# Minibinder design review: ribosomal-protein-S5-alanine N-acetyltransferase

The target is ribosomal-protein-S5-alanine N-acetyltransferase from Arcobacteraceae.

Target sequence: MQIKTERLKIRTLQDSDLNDFFDIYKDEETCKYLLHNSWNEKNKNEEFKEKLSKQSLEKDFAINLACILDDVVIGEINIWNTQMKDCVEIGYCFNPKYGNKAYATEALKAVVEYLFINKNIHRIQANMDARNLVSAKLYEKIGMRREAYFIKDFYSKGEWTDSFIYGMLISDLKYKNKG

Starting binder sequence: MELTVEYVKDALAQVQAVGKQSRLFRQAIYNLKEMIEFLEDGSEENIAKAREIYDAYFKENLKEMIAQR

Predicted complex (target, then binder):
Amino acid sequence: MQIKTERLKIRTLQDSDLNDFFDIYKDEETCKYLLHNSWNEKNKNEEFKEKLSKQSLEKDFAINLACILDDVVIGEINIWNTQMKDCVEIGYCFNPKYGNKAYATEALKAVVEYLFINKNIHRIQANMDARNLVSAKLYEKIGMRREAYFIKDFYSKGEWTDSFIYGMLISDLKYKNKG
Amino acid sequence: MELTVEYVKDALAQVQAVGKQSRLFRQAIYNLKEMIEFLEDGSEENIAKAREIYDAYFKENLKEMIAQR
């Protein structure tokens, strides 16, 4: 799986991505709303090996994608199978060093288009911590709808947290050429 | 009732073998890995942290999660 955007190359992970991934996930603030804590020198190889093992939705039930700017991995997009036919969940995490330049938006738009058009996915959804307002706005910007708000439904990192559920169908593509 | 590294590693392998990628299953895998790290450290503080994770996430539902194969 390989996608090219205006500025980015997007592909499945390879062994050489470890150091760039560690640069993303070593930061505590970056991992604040993720399901895991920040990586450290002790656990980075095992954490990366797990991500690297997800190469096929059919075989591994997930794909992790590296988002590359000028030979540097600056972000990750996750795609997970759900238990429903042709329905996937997505997530993302970008290095804050490359923030405020719309790289995450550019990458996600390309990936969602690829999923709908090339993979014939019916529905894309995201399940996230409701406090992550930056991600909520980004999902809305790429055409996802906020379909649910759950109050204190998810226990994570020692506290009960609220959740947003975002959903998207092919008819929600805002950048689709109708011409 | 004592959590051991061996017990938690076995639980992790069984949860991974279910093959589900839902938010709940992804969280369970991360929590089991964190418990292993704390138990391998072995300090009284870290053993207590591993017990807290087990009580919060697994005490009532780990067998049910594994049974979803």

All structures and outcomes here are computed predictions, and none has been confirmed by experiment.

## Trial 1: Y57S

With Y57S, in the binder's third helix, predicted affinity falls below that of the starting design. Tyr57 rests against target Tyr155 and hydrogen-bonds to the backbone of target Lys157, whereas serine only grazes Tyr155, probably because it is too short to do more. A salt bridge between binder Lys33 and target Glu50 also disappears. The starting design remains the running best.

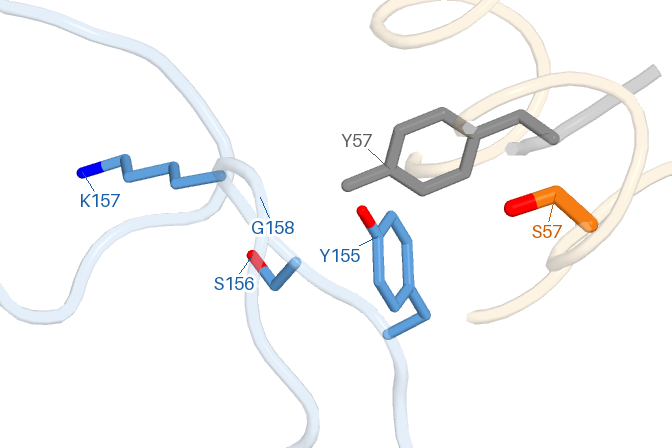
Y57S near target Tyr155 and Lys157, with the old side chain in gray, the new one in orange and target residues in blue. These views use one predicted model apiece and draw its polar contacts as dashes; the description keeps to bonds found in a majority of the models.

## Trial 2: A56Y

The neighbouring replacement A56Y makes the modelled interface deteriorate sharply. Binder Ala56 sets its methyl group against target Tyr155, and with tyrosine there the binder can no longer be placed reliably. A likely reading is that the helix lies too close to the target to admit a ring, so alanine stays.

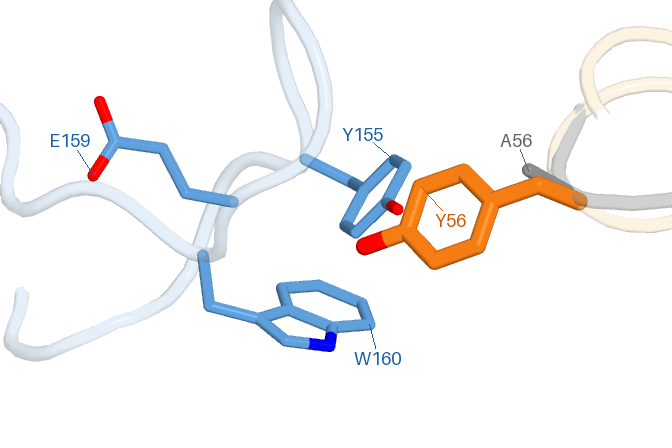
A56Y laid onto the earlier design's pose, beside target Tyr155, Glu159 and Trp160.

## Trial 3: R26E and Y30Q

When R26E and Y30Q enter the binder's second helix together, predicted affinity falls steeply. Arg26 forms a salt bridge with target Glu89 and lies against target Leu35 and Trp80, while Tyr30 covers target Leu35 and His36. The variant has no dependable pose. An acid facing Glu89 could be repelled, and glutamine offers less packing surface than tyrosine, but the two effects cannot be separated.

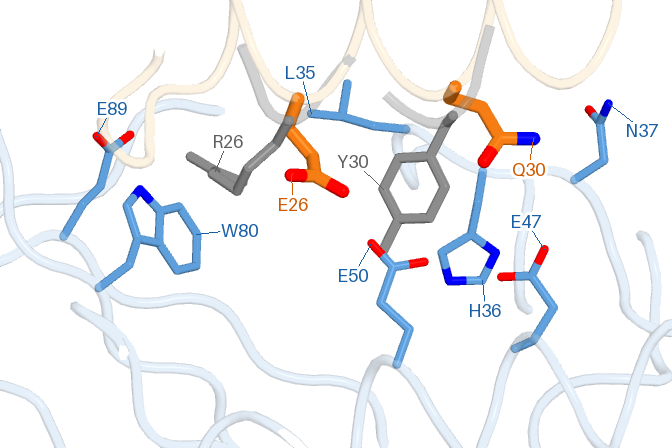
R26E and Y30Q among target Leu35, His36, Trp80 and Glu89.

## Trial 4: Q16K

Q16K alters the binder's first helix, and the modelled interface improves. Gln16 only brushes target Glu50, while lysine forms a salt bridge with it. The longer, positively charged side chain appears to suit this acidic stretch of target helix. Q16K is carried forward in the running best.

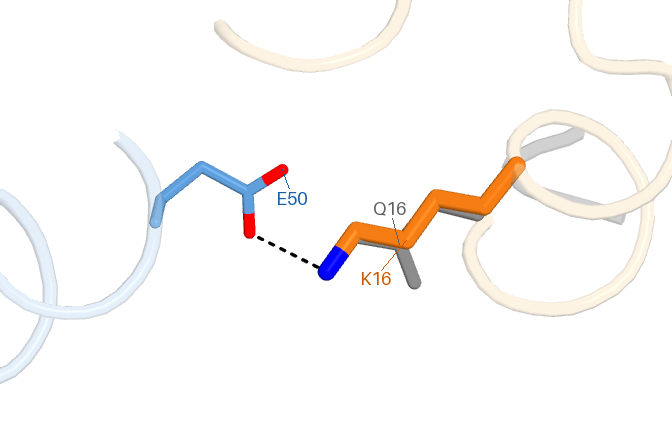
Q16K beside target Glu50.

## Trial 5: I66L

Predicted affinity falls with I66L, in the binder's fourth helix. Neither isoleucine nor leucine keeps up any contact with the target. Elsewhere, binder Glu37 is no longer close to the like-charged target Glu47, which would ordinarily seem helpful. The contacts do not explain this result, and Ile66 is retained.

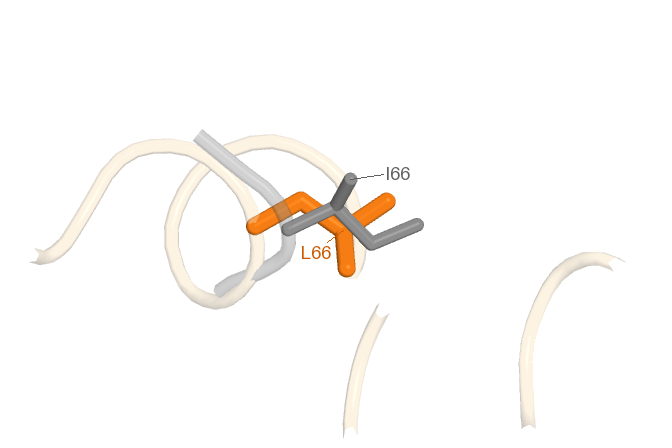
I66L, with no target residue near enough to be drawn.

## Trial 6: Q27S and E37D

Q27S and E37D shorten two side chains of the binder's second helix, and the modelled interface deteriorates. Gln27 leans on target Phe154 and hydrogen-bonds to the backbone of target Tyr155. Serine keeps Phe154 and adds target Leu35, but gives up that bond. Asp37 makes no lasting contact, where Glu37 sits near target Glu47.

The binder also loses the salt bridge from Lys16 to target Glu50, and its Arg23 and Arg26 come away from target Leu35. Either replacement could be responsible, and neither is kept.

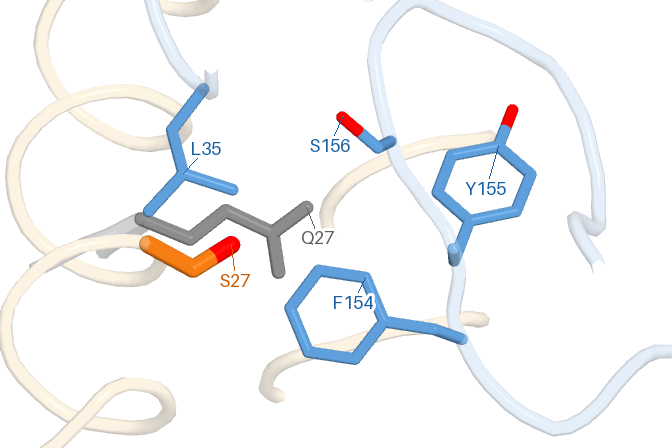
Q27S beside target Leu35, Phe154 and Tyr155.

## Trial 7: Q21Y and Y57V

Under Q21Y, in the loop before the binder's second helix, together with Y57V, predicted affinity falls. Gln21 nestles against target Phe61, Ala62 and Trp80. Tyrosine keeps the aromatic partners and gains packing and a hydrogen bond with target Lys54, but leaves Ala62.

Binder Val57 still meets target Tyr155 but cannot supply the side-chain hydrogen bond to the backbone of target Lys157, and binder Tyr30 loses target Leu35. The result is consistent with Y57S, although the share of each replacement is unknown.

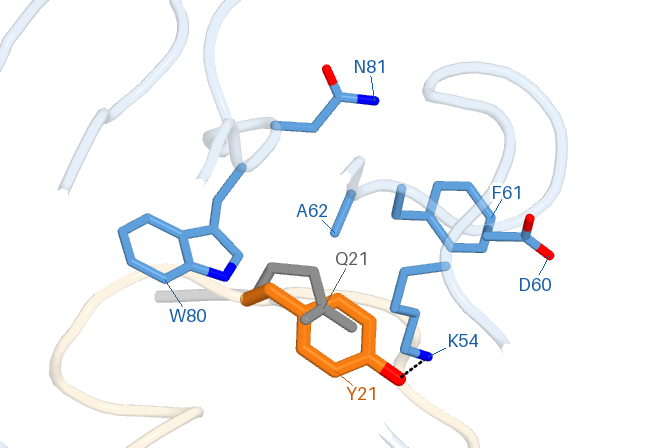
Q21Y among target Lys54, Phe61, Ala62 and Trp80.

## Trial 8: E37Q

E37Q removes a charge from the binder's second helix, and the modelled interface deteriorates. Glu37 lies near target Glu47, whereas glutamine has only a marginal contact with target Asn43. Relieving a pairing of like charges might be expected to help, so the contacts leave this outcome unexplained. Glu37 stays.

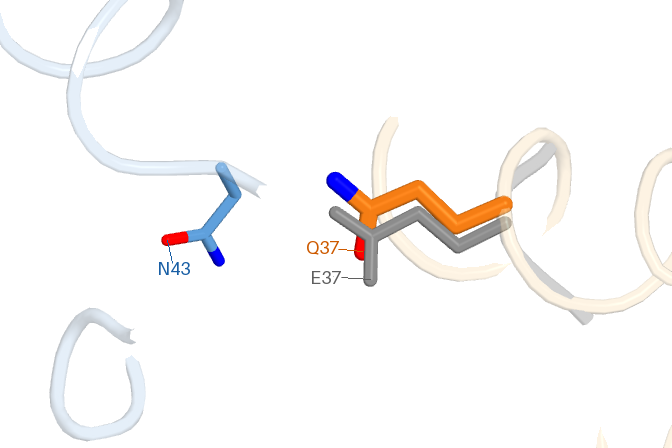
E37Q near target Asn43.

## Trial 9: G19I

Predicted affinity falls sharply with G19I, in the loop after the binder's first helix. Isoleucine packs against target Phe61, which glycine hardly reaches, but other contacts give way. Binder Gln21 leaves target Ala62, binder Arg26 leaves target Leu35, and binder Glu34 loses its hydrogen bond to target Asn37. Glycine may permit a loop shape or a close approach that a bulky, branched residue prevents.

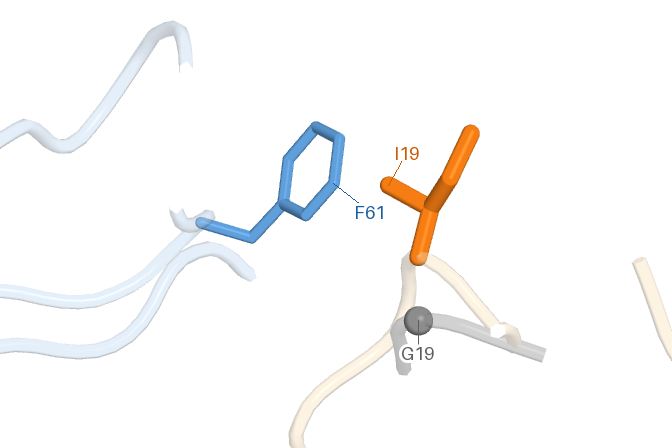
G19I beside target Phe61.

## Trial 10: R23T

With R23T, early in the binder's second helix, the modelled interface deteriorates severely. Arg23 extends along target Leu35, Asn127, Met128 and Phe154 and hydrogen-bonds to target Asn127 and Ser163. The threonine variant yields no trustworthy placement. Presumably so short a side chain can neither fill this site nor reach its polar groups.

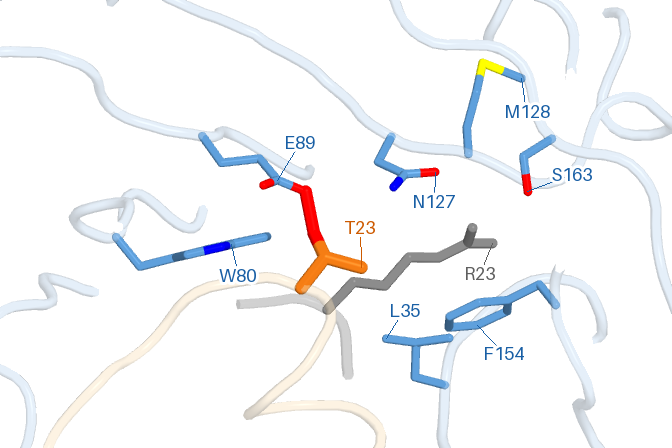
R23T among target Leu35, Asn127, Met128, Phe154 and Ser163.

## Trial 11: Q27G

Q27G removes a side chain from the binder's second helix, and predicted affinity rises. Glycine only skims target Leu35 and Phe154, and the hydrogen bond from Gln27 to the backbone of target Tyr155 is gone. Binder Asn31 now bonds to that backbone instead, while binder Ala56 gains target Trp160 and binder Tyr57 gains target Phe154. The binder's Arg23 and Arg26 lose target Leu35, and its Glu37 is no longer near target Glu47.

Glycine usually destabilizes a helix, but here it may let the binder settle closer to target Phe154 and Tyr155. Serine shows no such benefit, though it retains a side chain and is tested only alongside E37D. Q27G joins Q16K in the running best.

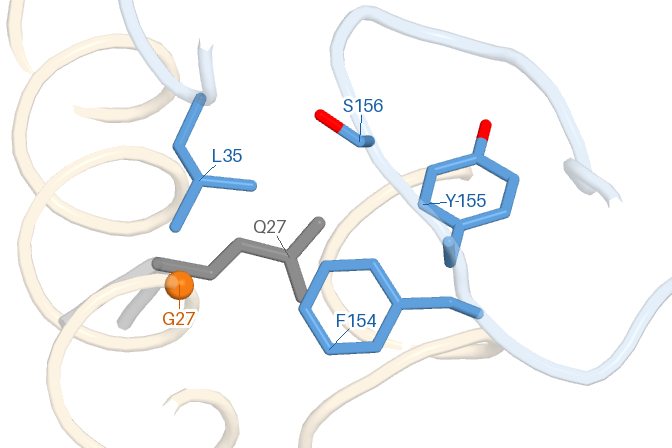
Q27G beside target Leu35, Phe154 and Tyr155.

## Trial 12: R26Y and A56F

Pairing R26Y in the binder's second helix with A56F in its third makes the modelled interface deteriorate greatly. In the running best, Arg26 bridges to target Glu89 and rests on target Trp80, and Ala56 fits against target Tyr155 and Trp160. No reliable pose emerges for the variant. Lost charge and crowding are both plausible causes, the latter echoing A56Y.

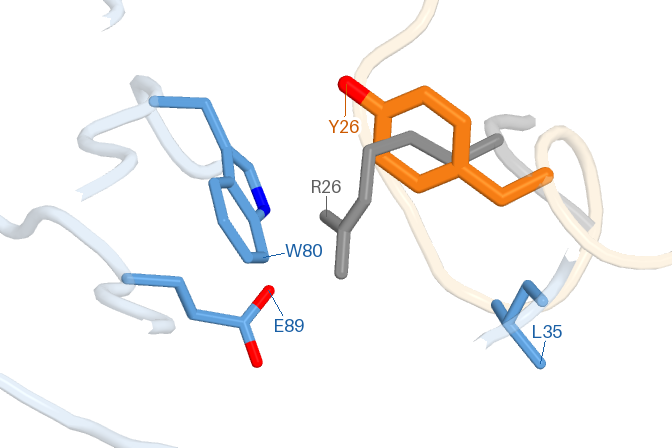
R26Y near target Leu35, Trp80 and Glu89.

## Trial 13: R26V

With R26V alone, predicted affinity falls far below the running best. Valine touches target Leu35 but replaces neither arginine's salt bridge to target Glu89 nor its packing against target Trp80. Binder Gln21 loses target Phe61 and gains a backbone hydrogen bond to Trp80, while binder Arg23 picks up Leu35 and binder Tyr30 meets target Glu47.

These gains do not compensate. The trial isolates binder position 26 and suggests a need for a long, positive side chain, which glutamate and tyrosine also fail to provide.

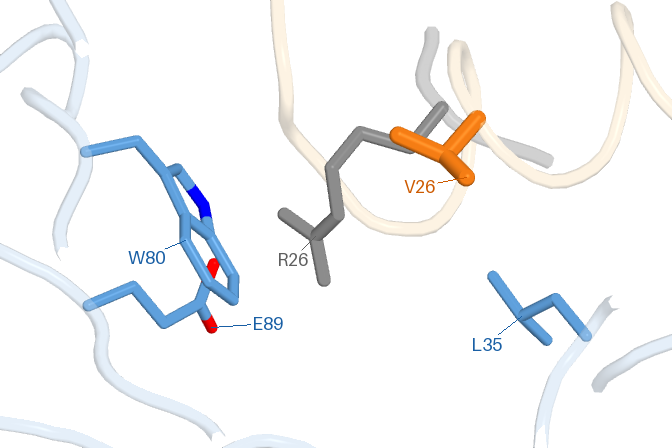
R26V near target Leu35, Trp80 and Glu89.

## Trial 14: R23W

The modelled interface deteriorates with R23W in the binder's second helix. Tryptophan preserves the packing against target Asn127, Met128 and Phe154 and adds target Leu35, but the hydrogen bonds to target Asn127 and Ser163 are lost. The setback is smaller than with threonine, suggesting that bulk does part of arginine's job and its hydrogen-bonding tip adds something further.

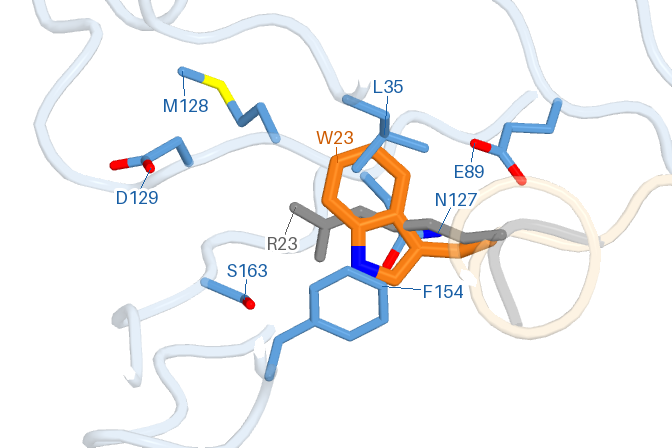
R23W among target Leu35, Asn127, Met128, Phe154 and Ser163.

## Trial 15: A56L

A56L enlarges a side chain of the binder's third helix, and predicted affinity falls steeply. Leucine keeps target Tyr155 but loses target Trp160. Binder Asn31 loses its bond to the Tyr155 backbone, binder Lys33 its salt bridge to target Glu47, and binder Gln21 its contact with target Ala62. Binder Tyr30 gains packing with target Asn37 and Lys157 and a hydrogen bond to the former. Such widespread change suggests that extra bulk pushes the binder out of position, in keeping with the tyrosine and phenylalanine variants.

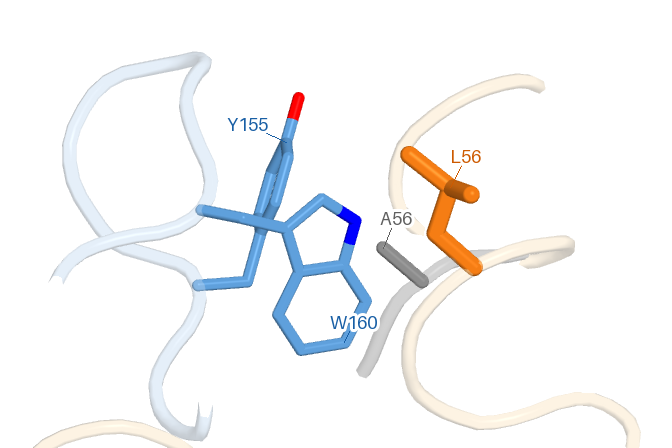
A56L beside target Tyr155 and Trp160.

## Trial 16: R23T and Y57D

When R23T is combined with Y57D, the modelled interface deteriorates drastically. In the running best, binder Arg23 bonds to target Asn127 and Ser163, and binder Tyr57 lies against target Phe154 and Tyr155. The variant cannot be positioned with confidence. R23T alone is very damaging in trial 10, so this says little about aspartate, though a small acid seems a poor match for aromatic partners.

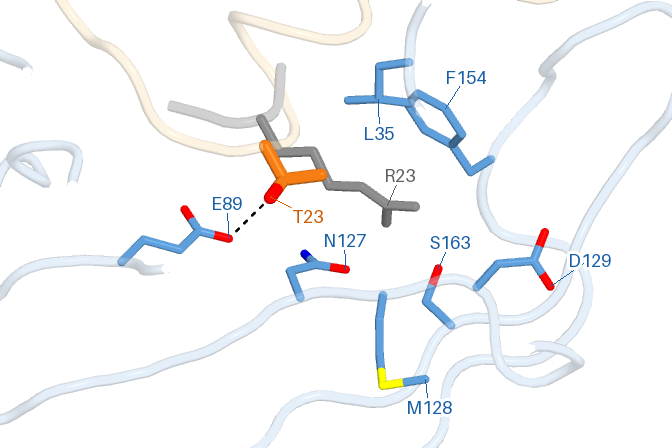
R23T near target Asn127, Met128, Phe154 and Ser163.

## Trial 17: K20R and Q21M

Predicted affinity falls with the binder loop replacements K20R and Q21M. Arg20 packs against and hydrogen-bonds to target Gln83, which Lys20 scarcely meets in the running best. Met21 retains glutamine's contacts with target Phe61, Ala62 and Trp80 and adds target Lys54. The richer contacts do not account for the outcome, and neither replacement is kept.

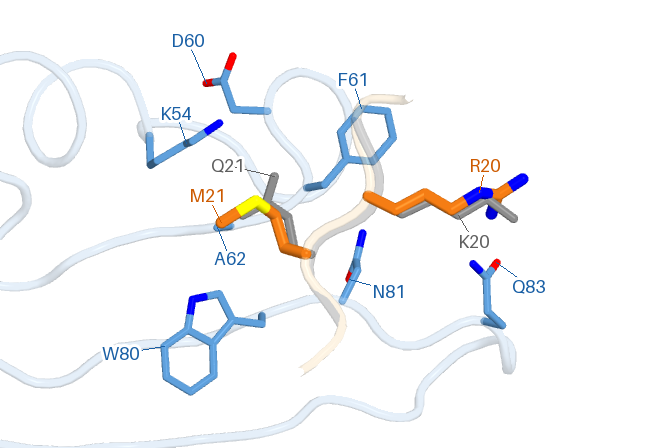
K20R and Q21M among target Lys54, Phe61, Ala62, Trp80 and Gln83.

## Trial 18: E34D and I53V

With E34D in the binder's second helix and I53V in its third, the modelled interface improves. In the running best, Glu34 only brushes target Asn37, Lys157 and Gly158, whereas aspartate hydrogen-bonds to Asn37. Val53 sits against target Tyr155 as isoleucine does, and binder Lys33 gains a salt bridge to target Glu50. The shorter side chains may allow a neater fit, but neither can be credited alone. Both are carried forward.

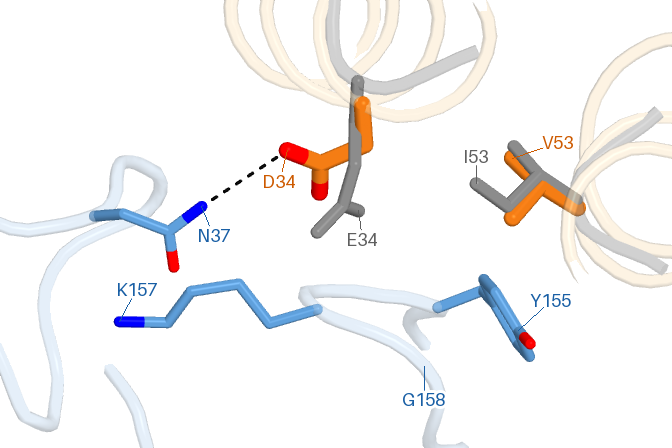
E34D and I53V near target Asn37, Tyr155, Lys157 and Gly158.

## The resulting design

The best design overall carries Q16K, Q27G, E34D and I53V. Its predicted affinity is far above that of the starting design, and its interface is modelled with confidence.

Final binder sequence: MELTVEYVKDALAQVKAVGKQSRLFRGAIYNLKDMIEFLEDGSEENIAKAREVYDAYFKENLKEMIAQR

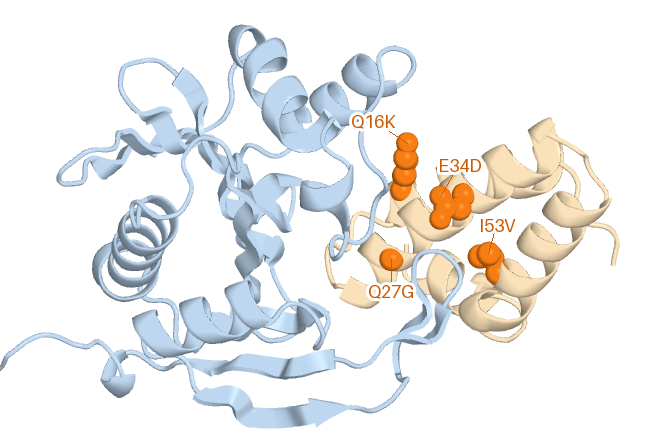
The whole final complex, with the target in pale blue, the binder in pale orange and side chains that differ from the start as orange spheres.

## What this target wants from a binder

The predictions favor arginine at binder positions 23 and 26. Arg23 combines packing against target Met128 and Phe154 with hydrogen bonds to target Asn127 and Ser163, while Arg26 lies against target Trp80 and pairs with target Glu89. Positive charge also suits the target's acidic helix, where Glu50 meets binder Lys16 and Lys33, and Glu47 meets binder Lys33.

Around target Phe154, Tyr155 and Trp160, the favored binder surface is mostly small side chains beside an aromatic ring: Gly27, Val53 and Ala56, with Tyr57. Binder Asn31 supplies the hydrogen bond to the Tyr155 backbone. Binder Tyr30 covers target Leu35 and His36, and binder Asp34 bonds to target Asn37, although positions 30, 34 and 53 are never tested alone. In the binder's loop, the predictions favor keeping Gly19, along with Lys20 by target Gln83 and Gln21 against target Phe61, Ala62 and Trp80.

The changes to the binder that the predictions most disfavor are bulk at position 56, isoleucine at 19, a short side chain at 23 and loss of arginine at 26. Removing the ring at 57 also lowers predicted affinity, as do E37Q and I66L for reasons the contacts do not reveal. Added contacts at one position are a poor guide, so each replacement is best judged by what happens across the whole modelled interface.